Student: What surface does this minibinder cover? The target is a bacterial NUDIX hydrolase.

Target: MTELTHRVAAAVYVFRDDRLLLLKRVAPPQTFAPPGGRLNINEDPVSGALREAKEECGVDVEIFGVAQTWFGVYTAGTSPILCINYLAESFRGEPQLSGEHTEYVWVSRDDLESGRIVTVDENGNGYRKESFLEAFEKYKAWKETGKR

Starting binder: SKEELEKLYEEAEALLEELEEKQEKEENEGEEPSKEEMIELRSQYFLILDKYAKAIGNGEFDEGFFFEIDDMDLEELLAYVKELVPSIKASIEQ

The two are predicted to dock like this:
């Protein structure tokens, strides 16, 4: 067998009208998270992010950057995973959820800062609000430069 | 604690047994688990893994780690649980 390196996931921070799309997970952690998932074999990460957004919530997005990546190994018996969190815009269309999520919300920066939107469970699992706030800052900066 | 690990070991063994039964039914009778059953089985694995990692002081979940588990099919999930069971046992015996 060819030597492998790591599993890869792509997620996408979808912005519309200065709000971020988050989806409530059916499976644990039962928190709000961006659309995302594991890449298929031989799949370009940008293509994977676009596919996951379409599959999980039916939106077409335009990726304009990367908010952050992170890499880690969870514990014994698991493989390391690289997750790429893309920045994107969506302009139209009501989200249409799959059976993997129970609801969606377009959150403001204030929603995240207040803790009103639960993104991390009581055991510390899920997406930290700081990652989303960083995405908001990068989105604001990108818009201010005029998308050149 | 050893007591926490022993309880997790029993839970992991029970999950392994359930997965083996479902794999046998799929192979012998063509009966695939429903989408809802797969979500439940993956959820059990996640919860055991999370508790185990925290019990040994060795786990920080990556933000996107759950994306890996979300996409596991029956065969893949079975393979992961087969690895988890002896890992917990080894931790008890240390």
């Amino acid at each position: 067998m060819t030597e492998l390196t790591h599993r890869v996931a792509a997620a996408v921070y979808v912005f519309r009208d200065d709000r971020l799309l988050l989806l409530k997970r059916v499976a644990p952690p039962q928190t709000f998270a961006p659309p995302g998932g594991r890449l298929n074999i031989n799949e370009d990460p940008v293509s994977g992010a676009l596919r996951e957004a379409k599959e999980e919530c039916g939106v077409d997005v335009e990726i304009f950057g990367v908010a952050q990546t992170w890499f880690g190994v969870y514990t014994a018996g698991t493989s390391p995973i690289l997750c790429i969190n893309y920045l994107a815009e969506s302009f139209r269309g009501e989200p249409q959820l799959s059976g993997e999520h129970t609801e969606y919300v377009w959150v403001s920066r204030d929603d995240l800062e207040s803790g009103r939107i639960v993104t991390v469970d009581e055991n510390g699992n899920g997406y930290r609000k700081e990652s989303f706030l960083e995405a908001f800052e990068k989105y604001k900066a990108w818009k201010e430069t005029g998308k050149r | 604690s050893k007591e926490e690990l022993e309880k997790l070991y029993e839970e992991a063994e029970a999950l392994l047994e359930e997965l083996e039964e479902k794999q046998e039914k799929e192979e012998n009778e063509g009966e695939e688990p429903s989408k809802e059953e797969m979500i439940e089985l993956r959820s059990q694995y996640f919860l055991i893994l999370d508790k185990y990692a925290k019990a040994i002081g060795n786990g920080e979940f990556d933000e996107g780690f759950f994306f890996e588990i979300d996409d596991m099919d029956l065969e893949e999930l079975l393979a992961y649980v087969k690895e988890l069971v002896p890992s917990i046992k080894a931790s008890i015996e240390q």

Tutor: It covers a strand surface including the target's Ala9, Ala11 and Cys83, bordered by Trp70, Tyr74, Tyr127 and the basic Arg7, Arg25 and Arg38. All structures and binding outcomes here are computer predictions, not measurements.

Student: Which binds more tightly, the binder mutant Glu63Val + Phe67Thr + Tyr80Glu or the starting design, our incumbent?

Tutor: The incumbent, by a wide predicted margin. Phe67 lies against the target's Ala9, Ala11, Gly36, Gly37, Cys83 and Tyr127; small threonine reaches only Gly37. Val63 cannot make glutamate's hydrogen bonds to the target's Trp70 and Ser131. These losses probably outweigh Glu80's new salt bridge to Arg7.

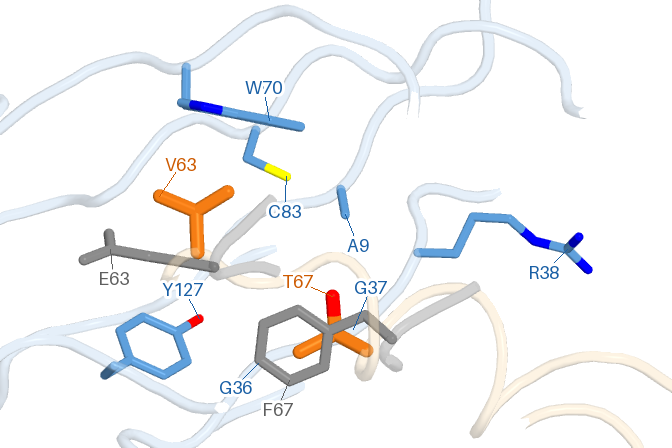
Phe67Thr and Glu63Val near target Ala9, Trp70 and Tyr127, with old side chains gray, new ones orange and target residues blue. In every panel, a dashed line is a polar contact in that particular model; the description keeps to bonds found in a majority of the models.

Student: Is binding better after Leu49Phe + Lys54Arg + Phe61His + Glu68Phe?

Tutor: No, it is predicted to be worse. Phe68 packs against the target's Arg7 and Ile81 but, being uncharged, forfeits the salt bridges to Arg7 and Arg38. In the binder's loop, His61 hydrogen-bonds to target Asn125 but gives up packing on Tyr74.

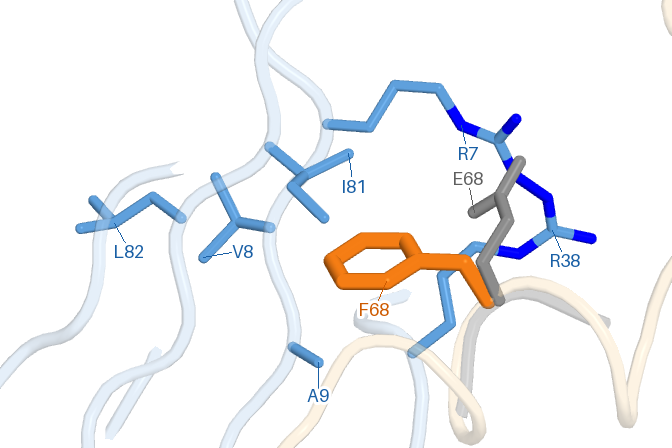
Glu68Phe near target Arg7, Arg38 and Ile81.

Student: Is Gly59Asp + Glu60Leu + Glu63Arg + Glu76Gln harmful or helpful?

Tutor: Very harmful, apparently: no reliable complex is predicted. Plausible causes are the reversed charge at 63 and neutralizing Glu76, which pairs with the target's Arg7 and Arg38 from the fourth helix.

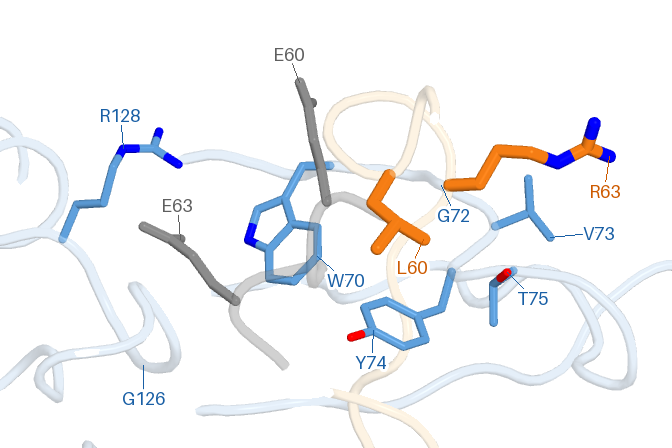
Glu63Arg and Glu60Leu overlaid on the earlier pose, near target Trp70, Tyr74 and Arg128.

Student: Does Lys35Glu + Glu63Arg + Asp71Val lose affinity?

Tutor: Yes, much predicted affinity is lost. Arg63 only grazes the target's Trp70, without glutamate's hydrogen bonds. Glu35 also brings negative charge near target Glu100, and Val71 keeps only packing against Arg38.

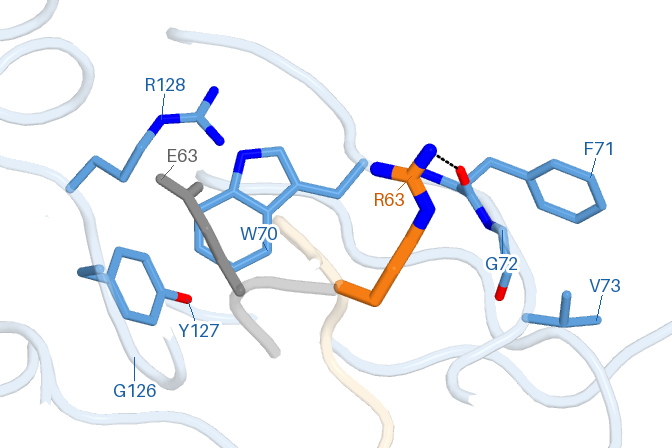
Glu63Arg near target Trp70, Tyr127 and Arg128.

Student: Which binds more tightly, Phe61Met + Phe65Gly + Glu68Arg + Glu76Ile or the incumbent?

Tutor: The incumbent is predicted to, by far; the mutant finds no dependable placement. It removes rings that pack on the target's Tyr74 and acids that pair with Arg7 and Arg38, whose charge may repel Arg68.

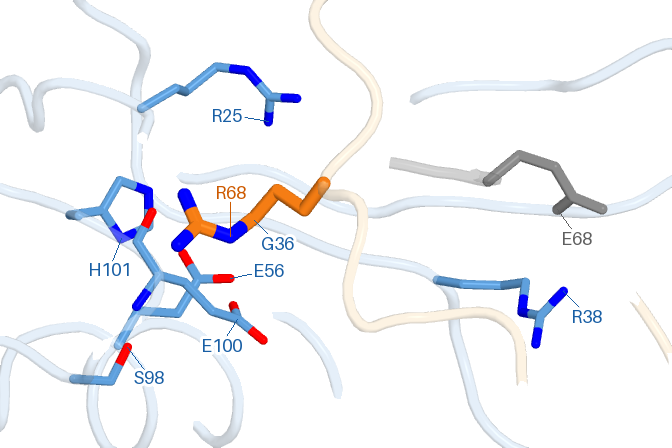
Glu68Arg overlaid on the earlier pose, near target Arg25 and Arg38.

Student: Does Asp62Leu + Glu68Asp + Asp71Ser improve binding?

Tutor: Yes, in the prediction, so this becomes the incumbent. Leu62 trades contact with the target's Trp70 for packing along Gly72, Val73 and Tyr74. Shorter Asp68 keeps both salt bridges and touches Ile81. Ser71 removes a negative charge near target Glu52. Any of these could contribute.

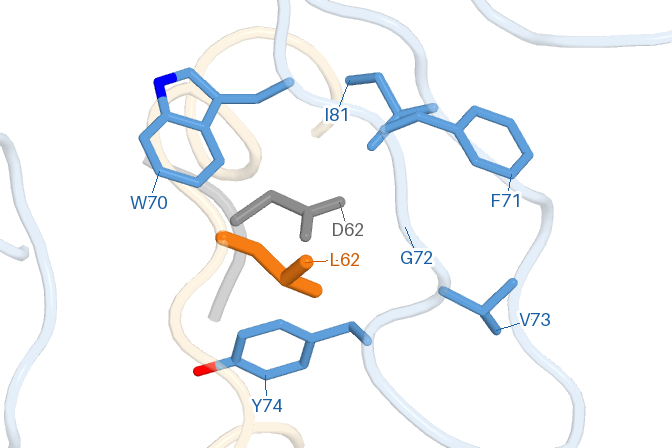
Asp62Leu near target Trp70, Gly72, Val73 and Tyr74.

Student: Does Glu13Gln + Gly64Pro + Phe66Ile hurt or help?

Tutor: It is predicted to hurt. Pro64 gains packing on the target's Trp70, Ile81 and Cys83, but Ile66 misses Ala33, and binder Glu63 stops packing on Trp70. Proline may strain the loop. Position 13 makes no lasting contact.

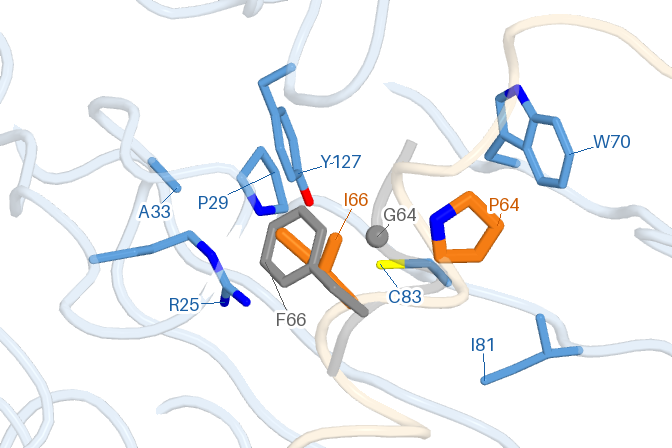
Phe66Ile and Gly64Pro near target Ala33, Trp70 and Ile81.

Student: Does Leu62Gly + Phe67Tyr + Tyr80Glu cost affinity?

Tutor: Heavily, by prediction, with no trustworthy complex. Gly62 has no side chain to pack, and Tyr67's hydroxyl may fit poorly in the largely nonpolar site around the target's Ala9 and Cys83.

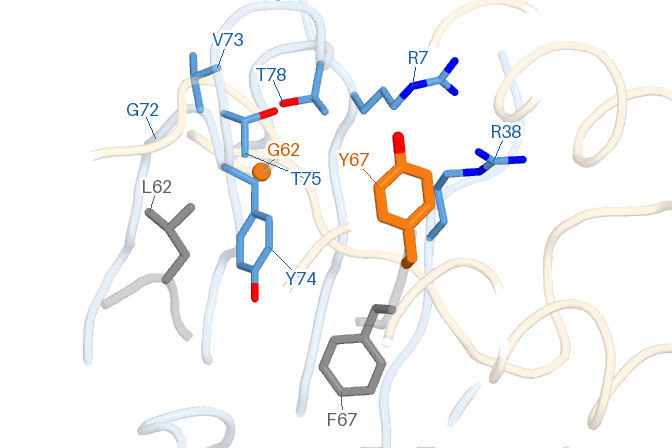
Phe67Tyr and Leu62Gly overlaid on the earlier pose, near target Arg7, Arg38 and Tyr74.

Student: Compare Asp50His + Phe66Trp + Asp68Glu with the incumbent: which holds tighter?

Tutor: The incumbent, by a large computed margin. His50 keeps hydrogen bonds to the target's Tyr74 and Asn125, Glu68 keeps its salt bridges, and Trp66 swaps Ala33 for Gly126. Such modest differences don't explain the drop.

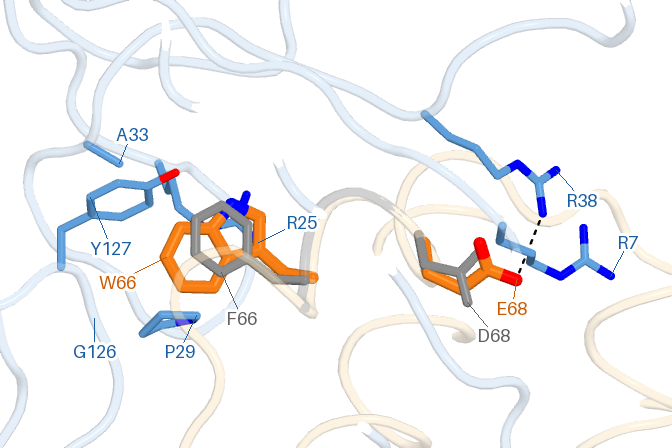
Phe66Trp and Asp68Glu near target Arg7, Arg25, Arg38 and Gly126.

Student: Is binding better after Lys51Gly + Lys54Arg + Glu60Pro + Tyr80Asn?

Tutor: Better, the prediction says, making this the incumbent. Pro60 packs on the target's Gly124 and Asn125, where glutamate had no steady contact, and may stiffen the binder's loop. Arg54 still packs on target Asn123, Asn80 lets go of Arg7, and Gly51 has no stable partner. Proline is a plausible contributor, but isn't tested alone.

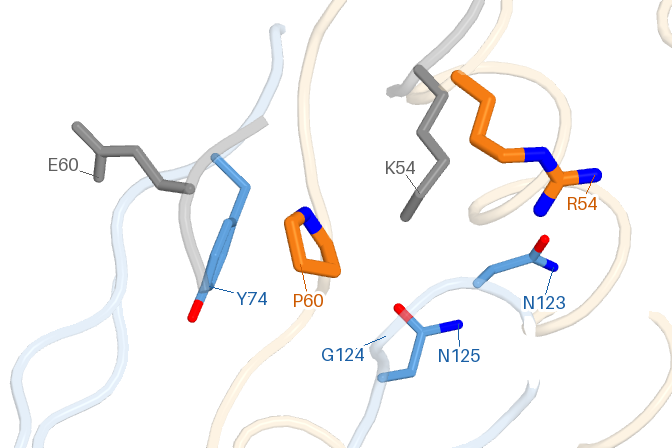
Lys54Arg and Glu60Pro near target Asn123, Gly124 and Asn125.

Student: Is Arg54Asn + Phe61Val + Glu76Leu + Glu83Asp helpful or harmful?

Tutor: Severely harmful, it seems; the model cannot place it confidently. Val61 lacks the ring that packs on the target's Tyr74 and Asn125, and Leu76 cannot form salt bridges with Arg7 and Arg38.

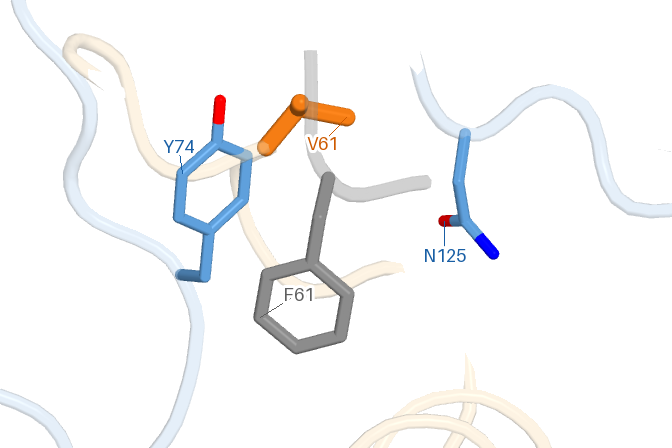
Phe61Val overlaid on the earlier pose, near target Tyr74 and Asn125.

Student: Does Asp50Glu + Pro60Ser + Phe66Leu + Asp68Glu lose affinity?

Tutor: Yes, predicted affinity falls. The lengthened acids keep their partners, but Ser60 gives up proline's packing on the target's Gly124 and Asn125, and Leu66 misses Ala33. Reduced packing is a likely cause.

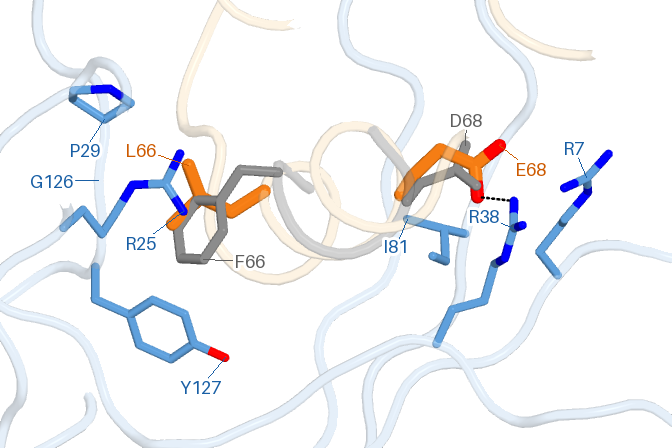
Phe66Leu and Asp68Glu near target Arg7, Arg25, Pro29 and Arg38.

Student: Which binds more tightly, Phe61Ser + Gly64Trp + Phe67Val or the incumbent?

Tutor: The incumbent, by a long way in the model. The binder shifts, Ser61 and Val67 hold no steady contact, and bulky Trp64 merely brushes the target's Phe71. Removing both phenylalanines probably unseats it.

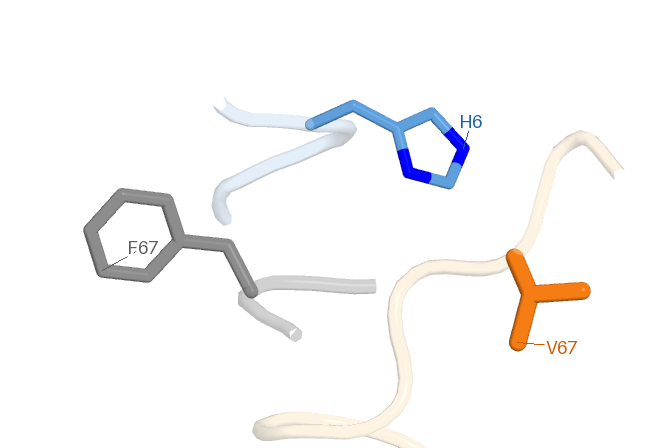
Phe67Val near target His6, with the old binder overlaid on the new pose.

Student: Is binding improved by Pro60Gln + Phe61Lys + Ser71Tyr?

Tutor: No, it is predicted to be much worse. Tyr71 gains hydrogen bonds to the target's Gly36, Glu52 and Glu56, but Gln60 and Lys61 hardly touch anything, and binder Glu63 loses its bonds to Asn85 and Gly126. The loop's grip seems to matter more.

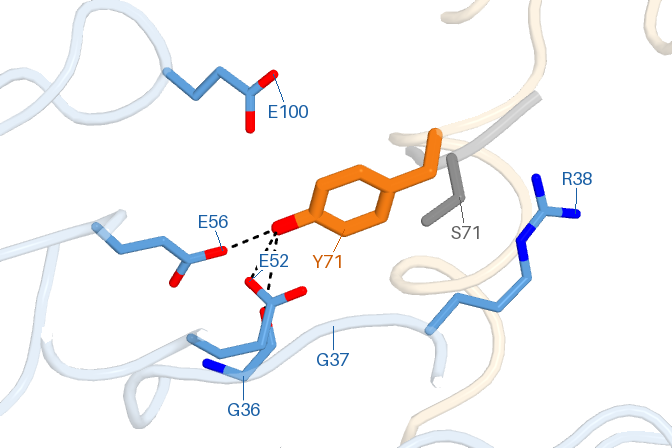
Ser71Tyr near target Gly36, Arg38, Glu52 and Glu56.

Student: Is Pro60His + Phe61Ser + Leu62Trp + Phe67Tyr harmful or helpful?

Tutor: Very harmful, apparently, as no convincing complex is predicted. It replaces loop residues that pack on the target's Asn125, Tyr74 and Trp70 while adding a hydroxyl at 67, so the blame cannot be assigned.

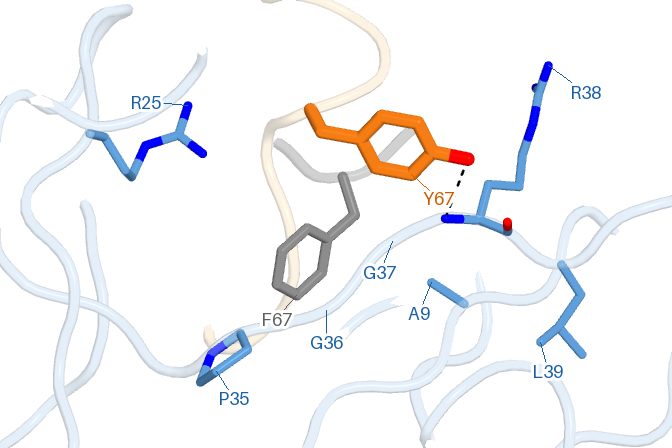
Phe67Tyr near target Ala9, Gly36 and Gly37.

Student: Does Phe46Ile + Glu63Ser + Ser87Val give up affinity?

Tutor: Yes, the predicted loss is large, and its placement is uncertain. Ile46 removes the second helix's ring against the target's Pro28 and Pro29, while Ser63 is probably too short to reach Asn85 and Ser131.

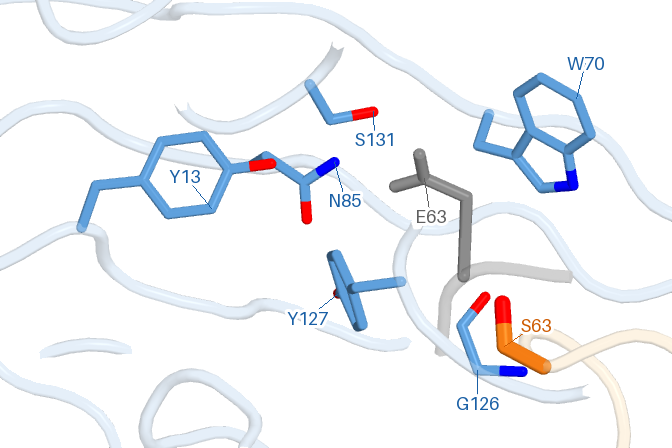
Glu63Ser overlaid on the earlier pose, near target Trp70, Asn85 and Ser131.

Student: Which is tighter, Ile39Gln + Gly59Asp + Asp70Asn or the incumbent?

Tutor: The incumbent is strongly favored; no reliable complex is predicted for the mutant. Asn70 lacks the charge for the salt bridge to target Arg25. Binder Ile39 and Gly59 contribute little contact, though glycine may let the loop turn.

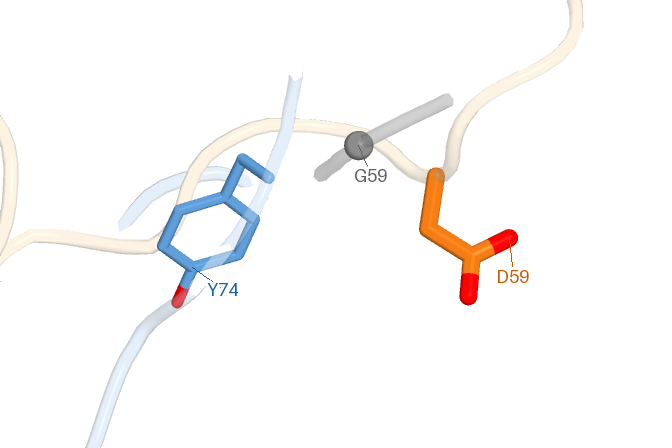
Gly59Asp overlaid on the earlier pose, near target Tyr74.

Student: Is binding better after Glu63Asp + Phe66Tyr + Glu76Val?

Tutor: No, far worse by prediction, with no secure placement. Asp63 keeps the charge but may fall short of its partners, Tyr66 adds a hydroxyl to a packed ring, and Val76 cannot pair with the target's arginines.

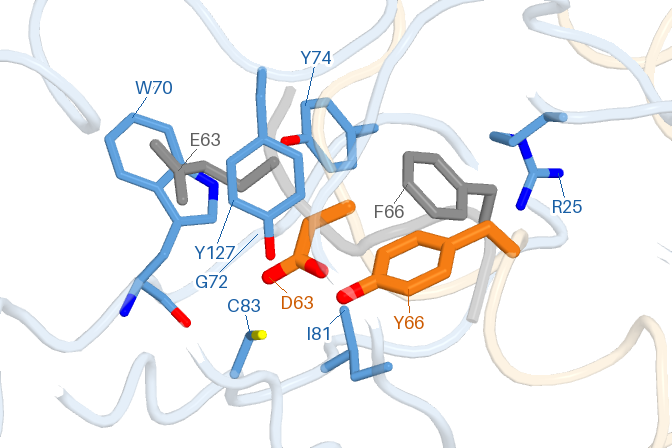
Phe66Tyr and Glu63Asp overlaid on the earlier pose, near target Arg25, Trp70 and Tyr127.

Student: Which design comes out best?

Tutor: The one carrying Lys51Gly + Lys54Arg + Glu60Pro + Asp62Leu + Glu68Asp + Asp71Ser + Tyr80Asn, with a confidently modelled interface and better predicted binding than the start.

Final binder: SKEELEKLYEEAEALLEELEEKQEKEENEGEEPSKEEMIELRSQYFLILDGYARAIGNGPFLEGFFFDIDSMDLEELLANVKELVPSIKASIEQ

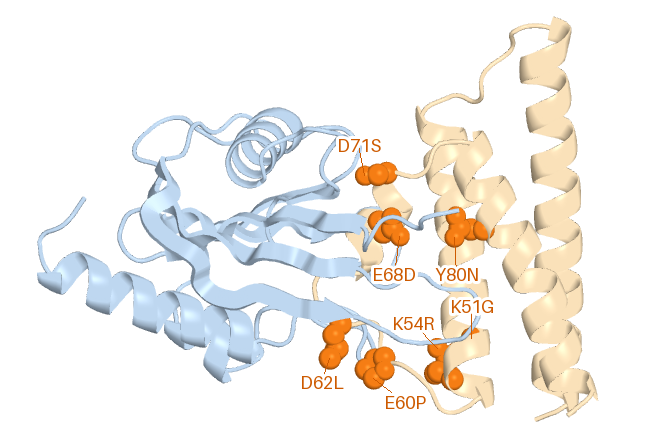
The final complex, with the target pale blue, the binder pale orange and changed side chains as orange spheres.

Student: So what does this target want?

Tutor: Changes always come in groups, so each position's role is inferred. The predictions favor binder phenylalanines: Phe67 against the target's Ala9, Ala11 and Cys83, Phe66 against Pro29 and Ala33, Phe61 and Phe65 against Tyr74, and Phe46 against Pro28. They favor Glu63, long enough to hydrogen-bond to the target's Asn85 and Ser131, and acids at binder positions 68, 70 and 76 facing the target's arginines. Pro60 and Leu62 add nonpolar loop packing, and neutral Ser71 avoids a like charge near target Glu52.

They disfavor shrinking or enlarging those rings, replacing Glu63, and neutralizing or reversing those acids. New contacts elsewhere do not appear to repay such losses.